The surface covered by this nanobody was a mostly helical face of a bacterial HEPN domain-containing protein, where a cluster of glutamates lay beside exposed leucine and phenylalanine side chains. All structures and binding outcomes here came from computation, and none was measured.

Target sequence: MICYIHILTICAESPKLLYNAALFRVRNIFTGYDKEHRTENEVEVFQEVALLQRSYPNMHVRRVISYTHLEKMMRVTENADFFSGLPRQTAQQMVKQSVTDFKNWLASLREYKKHTRKVSG

Starting nanobody, numbered sequentially rather than by an antibody scheme: QVQLVESGGGLVRPGGSLRLSCAASGSTSRITRMGWYRQAPGKQRELVARIRRYDITVYADSVKGRFTISRDNAKNAVYLQMNSLKPEDTAVYYCNADLDYYGRYNYWGQGTQVTVSS

Backbone model:
Amino acid sequence: MICYIHILTICAESPKLLYNAALFRVRNIFTGYDKEHRTENEVEVFQEVALLQRSYPNMHVRRVISYTHLEKMMRVTENADFFSGLPRQTAQQMVKQSVTDFKNWLASLREYKKHTRKVSG
Amino acid sequence: QVQLVESGGGLVRPGGSLRLSCAASGSTSRITRMGWYRQAPGKQRELVARIRRYDITVYADSVKGRFTISRDNAKNAVYLQMNSLKPEDTAVYYCNADLDYYGRYNYWGQGTQVTVSS
């Protein structure tokens, strides 16, 4: 559900927050994978990966985390955006969309043939 | 919505100590990180210390070993213990909280003055 300030003054932007929380994890797993000196964001996210793998020892998180592993990780860590009262299907779709969007971005980047410098945003 | 209220500032002599407190209220379960920033007259606001989930902390080089950030989840509060204070630590100290790792849902307190002077 998308909330408008004018319609629901108490309504949180929960689907957007969940999408961003999920995407944050996808990005930081990718950039922090096998990295010698992780950023503070990457350190936090890899703590969550460790918690997932302690709970589910057979879930081996890859450099691009799968939707299934990401959704489970957010459940195990009791992510507040995931458990914010959104309908179950909406929450799952936001998490799935974040993985899909990242994979699409990565595929687009690979199509432009391995540029060594990224365009600054 | 999150409201942040700082306390604990004041006047102290060099070498002294102060403990700053920041109480958070409102939708606090969504907070991803909290921290302290400071701004001295004529200078840009700078990070002092930040605390995240799982007690991951970051400190500015200028305060490492002297300042300690900590959190009390039951009270929704974050603290900055400032030891071995120097005149260079004189600034307005601001509590900050983020709900979003991209900074779009970012909250600040009104600030508390810390003055380190003979």
């Amino acid at each position: 559900m998308i909330c408008y300030i004018h319609i629901l003054t108490i309504c949180a932007e929960s689907p957007k927050l969940l999408y961003n929380a999920a995407l944050f994890r996808v990005r930081n797993i990718f950039t922090g994978y096998d990295k010698e000196h992780r950023t503070e964001n990457e350190v936090e996210v890899f703590q969550e990966v460790a918690l997932l793998q302690r709970s589910y020892p057979n879930m081996h998180v890859r450099r691009v985390i799968s939707y299934t592993h990401l959704e489970k990780m957010m459940r195990v860590t009791e992510n507040a955006d995931f458990f914010s009262g959104l309908p179950r299907q909406t929450a799952q779709q936001m998490v799935k969309q974040s993985v899909t969007d990242f994979k699409n971005w990565l595929a687009s980047l690979r199509e432009y043939k391995k540029h060594t410098r990224k365009v600054s945003g | 919505q999150v409201q942040l209220v700082e306390s604990g500032g004041g006047l102290v002599r060099p070498g002294g100590s102060l403990r700053l407190s920041c109480a958070a209220s409102g939708s606090t379960s969504r907070i991803t990180r909290m921290g302290w920033y400071r701004q001295a007259p004529g200078k840009q606001r700078e990070l002092v210390a930040r605390i995240r989930r799982y007690d991951i902390t970051v400190y500015a080089d200028s305060v490492k070993g002297r300042f300690t950030i900590s959190r009390d989840n039951a009270k929704n509060a974050v603290y900055l213990q400032m030891n071995s204070l120097k005149p260079e630590d004189t600034a307005v100290y601001y509590c900050n909280a983020d709900l979003d790792y991209y900074g779009r849902y970012n909250y600040w307190g009104q600030g508390t003055q810390v003055t380190v002077s003979s």

In the starting model, CDR2 faced the acidic helix carrying target E40, E44 and E48, CDR3 lay across the stretch from target E13 to F24, and CDR1 reached target L17 and D81. Each step changed the best design so far, called the parent.

## Step 1: R30P/Y105K

The predicted effect of R30P/Y105K was strongly negative. In the parent, R30 in CDR1 formed a salt bridge with target D81, Y105 in CDR3 hydrogen-bonded to target E13, and both leaned on target L17. Proline restricts the backbone and lysine has no ring, so packing around L17 may have suffered from both sides. The variant could not be placed reliably enough to check.

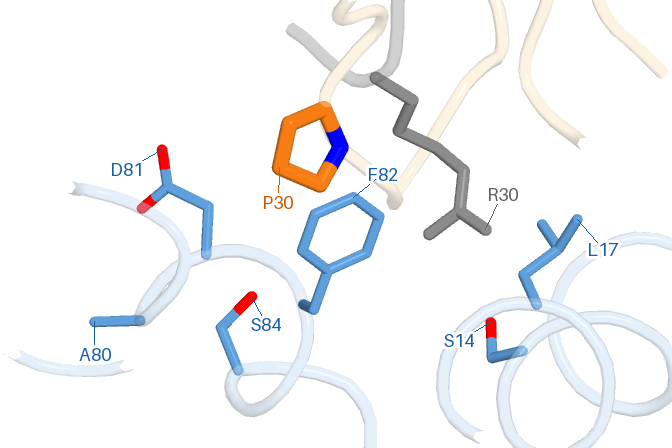
R30P near target L17 and D81, with the old side chain in gray, the new one in orange and target residues in blue. The close-ups each come from a single predicted structure, whose polar contacts are dashed; the text counts only contacts that most of the models share.

## Step 2: R52I/I56L

R52I/I56L was expected to give a weaker binder. R52 in CDR2 had paired with target E40 and E44 and hydrogen-bonded to N41, while binder I56 rested against target V43 and E44. Isoleucine cannot supply those polar interactions, a plausible cost in this pose. However, no dependable complex emerged, and the altered branching at position 56 could also have mattered.

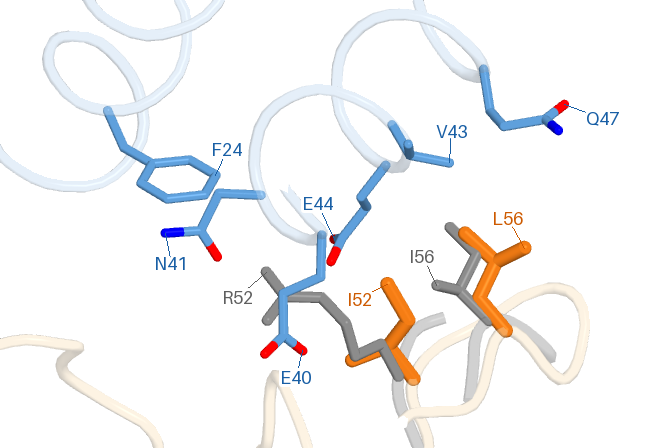
R52I/I56L laid onto the parent's pose, beside target E40, N41, V43 and E44.

## Step 3: R53K/Y54V/I56Y

Predicted affinity fell sharply with R53K/Y54V/I56Y. In CDR2, R53 had sat near the like charge of target R25, and lysine kept that charge. Binder Y54 had covered target E44, Q47, E48 and L51. Shrinking it while enlarging position 56 may have spoiled the loop's fit against that helix, though the new contacts remained unresolved.

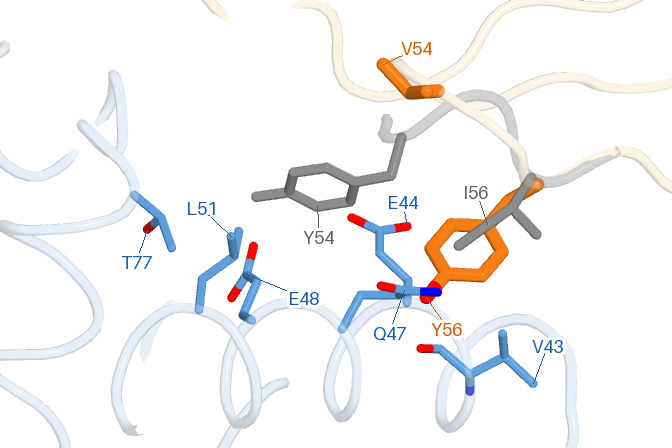
Y54V and I56Y on the parent's pose, with target V43, E44, Q47, E48 and L51.

## Step 4: R50T/Y54K

R50T/Y54K was predicted to be highly deleterious. Threonine could not replace the salt bridge from CDR2's R50 to target E40, and lysine exchanged the broad ring at binder position 54 for a flexible chain. A lysine near target E44 and E48 looks attractive on charge alone, but this combination yielded no credible binding geometry.

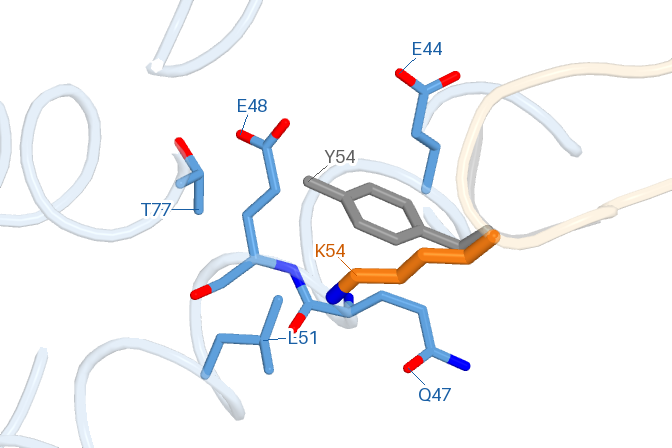
Y54K superimposed on the parent's pose, among target E44, Q47, E48 and L51.

## Step 5: S29A/R52F

S29A/R52F had a negative predicted effect. S29 in CDR1 had only grazed target A80, whereas binder R52 had been well engaged with target E40, N41 and E44. A nonpolar ring among those polar groups seems the likelier problem, but the changes were not separated and the variant's placement was uncertain.

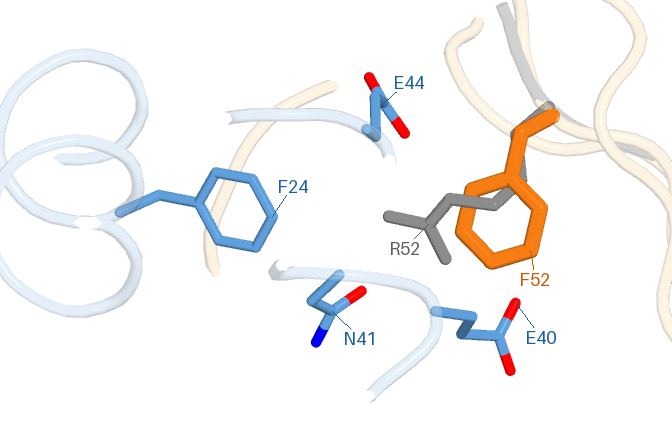
R52F on the parent's pose, with target F24, E40, N41 and E44.

## Step 6: Y101L/Y102L

With Y101L/Y102L, the nanobody was expected to be a much weaker binder. Both CDR3 tyrosines had lain against target F24, with Y101 also hydrogen-bonding to target E44 and Y102 touching target N20. Leucine is hydrophobic but offers neither a flat face nor a hydroxyl. Although no trustworthy pose was found, this suggests that the patch needed more than generic hydrophobic contact.

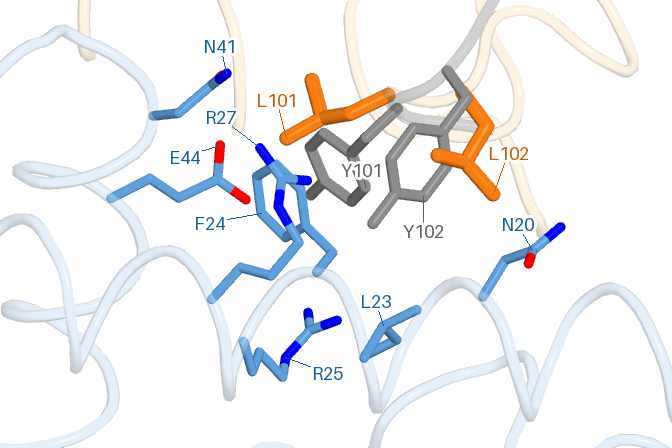
Y101L/Y102L laid onto the parent's pose, around target N20, F24 and E44.

## Step 7: R30Y/Y101L

R30Y/Y101L made predicted affinity fall steeply. It removed the charge that binder R30 had offered target D81, along with the ring and hydroxyl that binder Y101 had presented to target F24 and E44. Y101L had now featured in two large losses, which made it a suspect, but neither isolated it or gave an interpretable complex.

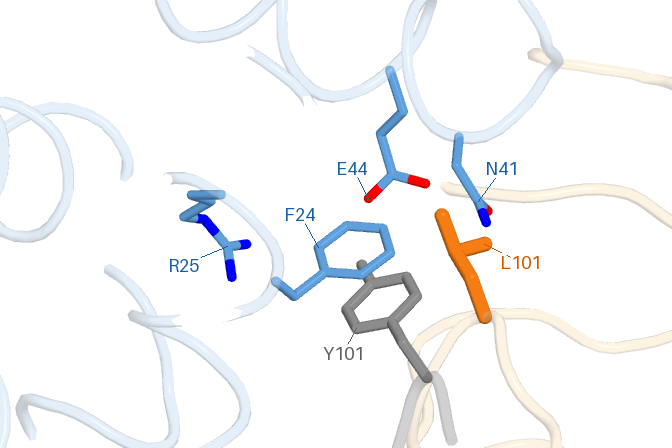
Y101L on the parent's pose, near target F24, R25, N41 and E44.

## Step 8: Y54A/Y101S/Y105I

Y54A/Y101S/Y105I was predicted to be deleterious. The nanobody settled into a shifted pose, with A54 against target T77, away from the helix that the tyrosine had covered. Binder S101 left target F24 and E44 and hydrogen-bonded to R25, N79 and D81. Binder I105 made no lasting contact where tyrosine had reached target E13 and L17.

Elsewhere, binder R33 and R50 gained salt bridges to target E44 and binder L47 met target E40, while binder R52 lost its hold on target E40 and N41. The new interactions apparently did not repay the losses.

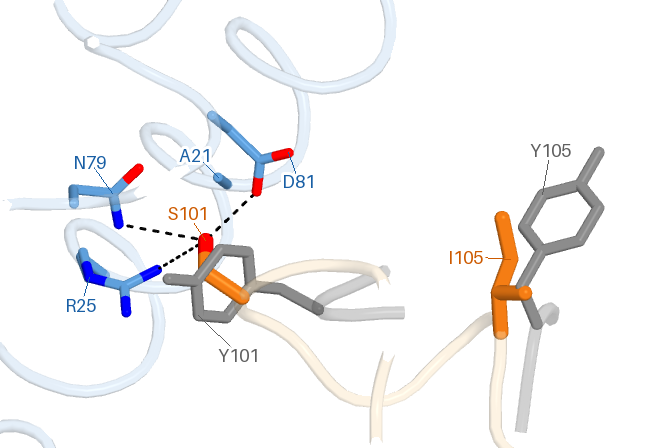
Y101S and Y105I, with the parent laid onto the new pose and target A21, R25, N79 and D81 drawn.

## Step 9: R33K/R52P/Y54G

For R33K/R52P/Y54G, the predicted effect was negative and large. R33 in CDR1 had only brushed target N41, but binder R52 and Y54 had supplied much of the contact with the acidic helix. Besides removing those side chains, a rigid proline and a flexible glycine so close together may have distorted CDR2. There was no reliable structure to confirm this.

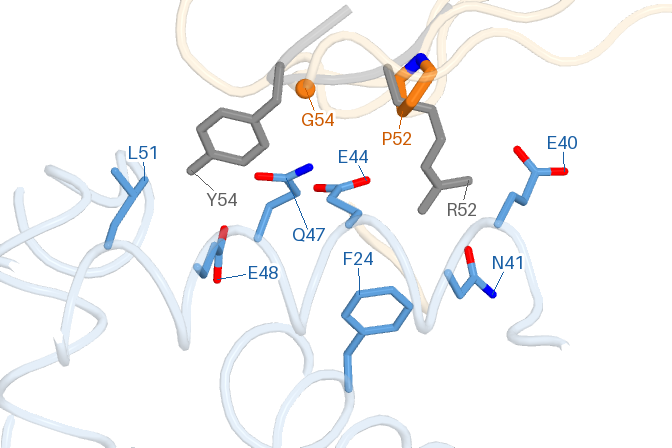
R52P and Y54G on the parent's pose, facing target E40, N41, E44, E48 and L51.

## Step 10: R52Y/I56F/D100E

Predicted affinity fell with R52Y/I56F/D100E. Binder position 52 lost the charge that had paired with target E40 and E44, and position 56 became bulkier where it had met target V43 and E44. D100 in CDR3 had made only marginal contact with target L17 and N20. Crowding by the new rings is one possible explanation, though the binding mode was unresolved.

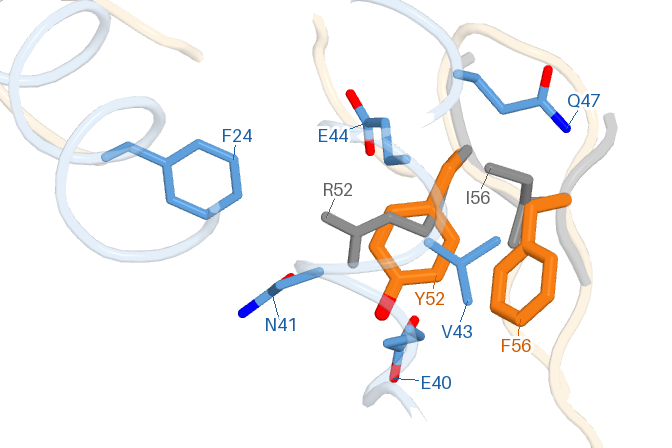
R52Y and I56F overlaid on the parent's pose, beside target E40, V43, E44 and Q47.

## Step 11: R52Y/Y105I

A far weaker binder was expected from R52Y/Y105I. It gave up the salt bridges of binder R52 to target E40 and E44 and the hydrogen bond from binder Y105 to target E13. Disturbing CDR2 and CDR3 together may explain why no convincing pose appeared. The starting design remained the parent.

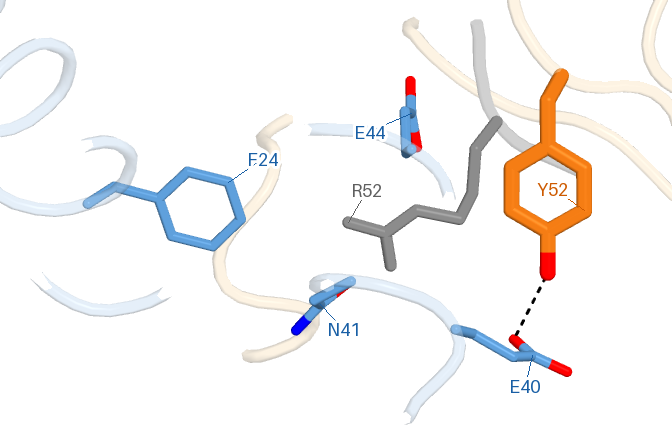
R52Y with target F24, E40, N41 and E44.

## Step 12: S27I/Y54A

S27I/Y54A was predicted to be beneficial and became the new parent. S27 in CDR1 had lacked a steady partner, whereas isoleucine packed against target I10, a natural match of aliphatic side chains. Binder A54 again traded the tyrosine's contacts for target T77 as the pose shifted.

Binder R33 now hydrogen-bonded to target N41 and paired with E44, and binder R30 reached target I10. The salt bridges from binder R30 to target D81 and from binder R50 to target E40 disappeared, as did the packing of binder R52 on E40. Since step 8 also contained Y54A and also shifted, alanine may have permitted the move, which perhaps paid off here because I27 was added and the CDR3 tyrosines were kept. Neither change was tried alone.

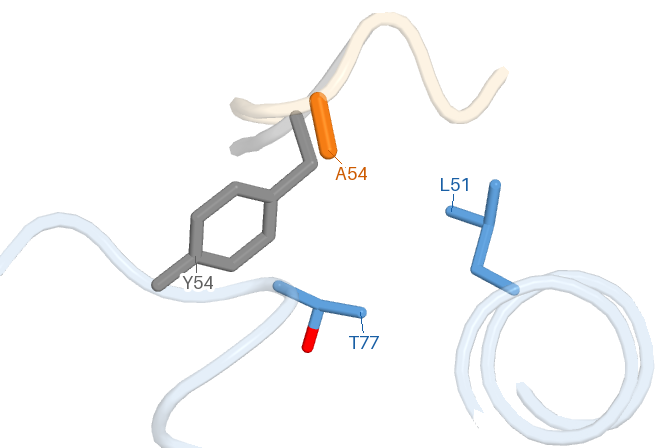
Y54A near target L51 and T77, with the previous parent laid onto the new pose.

## Step 13: S29R/D100V

On the new parent, S29R/D100V had a strongly negative predicted effect. Binder S29 had no stable contact, but after the shift binder D100 lay against target L17 and hydrogen-bonded to N20. A valine side chain cannot make that bond, and arginine added bulk and charge to CDR1. Either could have contributed, and the variant had no well-defined placement.

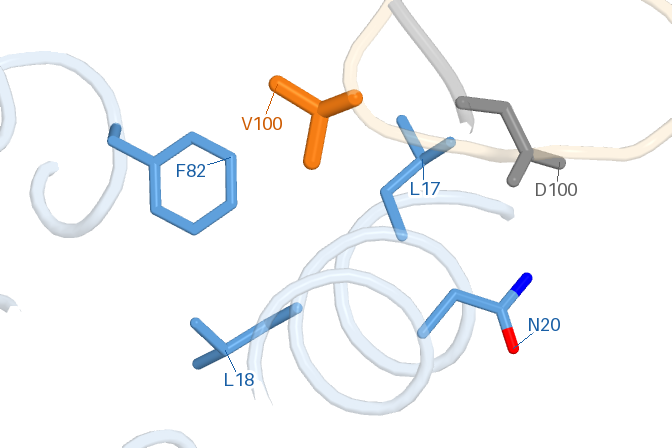
D100V on the parent's pose, with target L17, L18, N20 and F82.

## Step 14: T57K/D100V

T57K/D100V was expected to be a weaker binder than the parent. In CDR2, K57 preserved the backbone hydrogen bond to target Q47, which needs no particular side chain. Binder V100 lost the aspartate's contacts with target L17 and N20, and binder R33 lost its bond to target N41. New packing of binder I27 on target I7 and binder Y105 on target I10 did not appear to compensate. Together with step 13, this pointed to D100 as useful without isolating it.

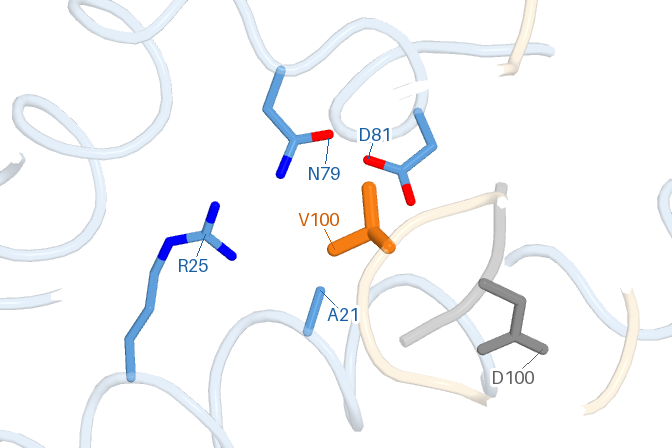
D100V with target A21, R25, N79 and D81, the parent overlaid on the new pose.

## Step 15: R33K/V58K/Y105N

R33K/V58K/Y105N was predicted to be severely deleterious. Binder K33 kept neither of arginine's links to target N41 and E44, K58 in CDR2 lost valine's packing on target E40 and E44, and binder N105 only skimmed target E13 and L17. Binder R50 regained its salt bridge with target E40 but lost N41, and packing by binder R30 and L47 was lost too. Neither lysine engaged the acidic helix, suggesting that shape and hydrogen-bond geometry mattered beyond charge.

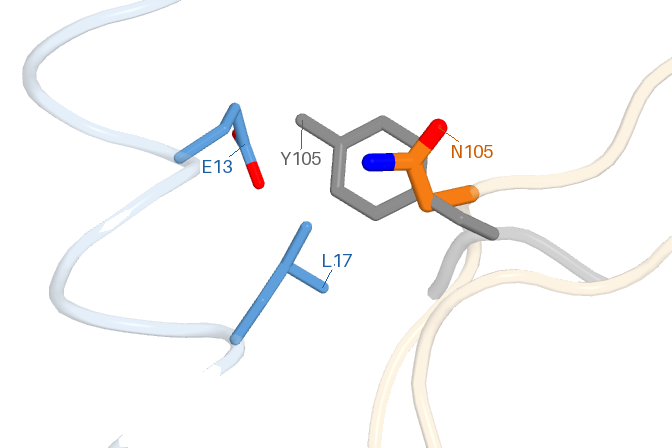
Y105N beside target E13 and L17.

## Step 16: R52T/D55G/L99I

Predicted affinity rose with R52T/D55G/L99I, and these changes were kept. In the shifted parent, binder R52 had formed salt bridges with target E44, E48 and E78, but it also sat close to the positive target R25. Threonine simply packed against E44. In CDR3, I99 rested on target L17, which leucine had hardly reached, while binder position 55 made no steady contact before or after.

Relief of repulsion, closer packing and a more accommodating glycine in CDR2 may each have helped. The contacts do not fully explain the gain, since the salt bridges went, along with contacts from binder R30, R33 and I56 to target I10, N41 and T77, respectively.

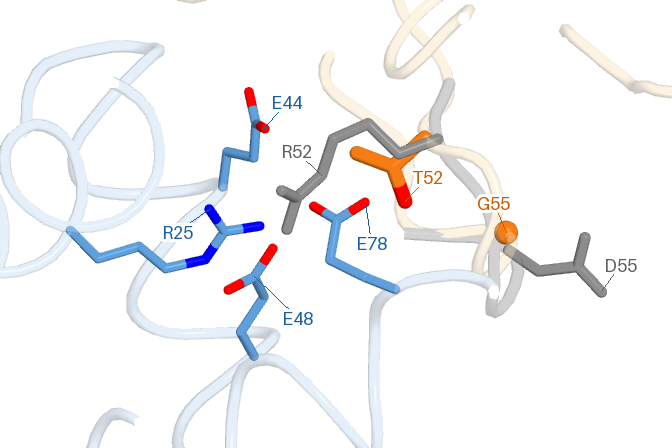
R52T and D55G with target R25, E44, E48 and E78.

## The best design and what the predictions favored

The best design carried S27I/R52T/Y54A/D55G/L99I, from steps 12 and 16. It was expected to be a much stronger binder than the start, although its modelled interface was only moderately confident.

Final sequence: QVQLVESGGGLVRPGGSLRLSCAASGITSRITRMGWYRQAPGKQRELVARITRAGITVYADSVKGRFTISRDNAKNAVYLQMNSLKPEDTAVYYCNADIDYYGRYNYWGQGTQVTVSS

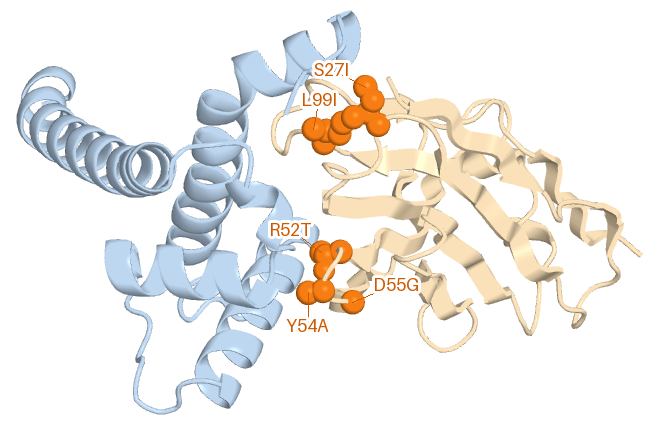
The whole final complex, with the target in pale blue, the binder in pale orange and side chains that differ from the start as orange spheres.

Along the target's I10 to F24 stretch, the predictions favored aliphatic and aromatic packing: binder I27 on target I10, I99 and Y105 on target L17, and Y101 and Y102 on target F24. Polar contacts framed that packing, with binder D100 bonding to target N20, Y101 to target R25 and E78, and R104 pairing with target E13.

On the acidic helix, they favored arginines at binder positions 33 and 50 to pair with target E44, surrounded by packing from framework L47 and CDR2 T52, I56 and V58, with a small A54 against target T77. Position 52 seemed to depend on context: variants with hydrophobic, aromatic or proline replacements lost ground from the starting pose, whereas threonine was accepted after the shift.

The predictions disfavored combinations that stripped the CDR3 tyrosines, replaced D100 with valine, put rings at binder position 56, introduced loop prolines or relied on lysine to engage the glutamates. Every step combined changes, so these preferences for individual positions remain inferences.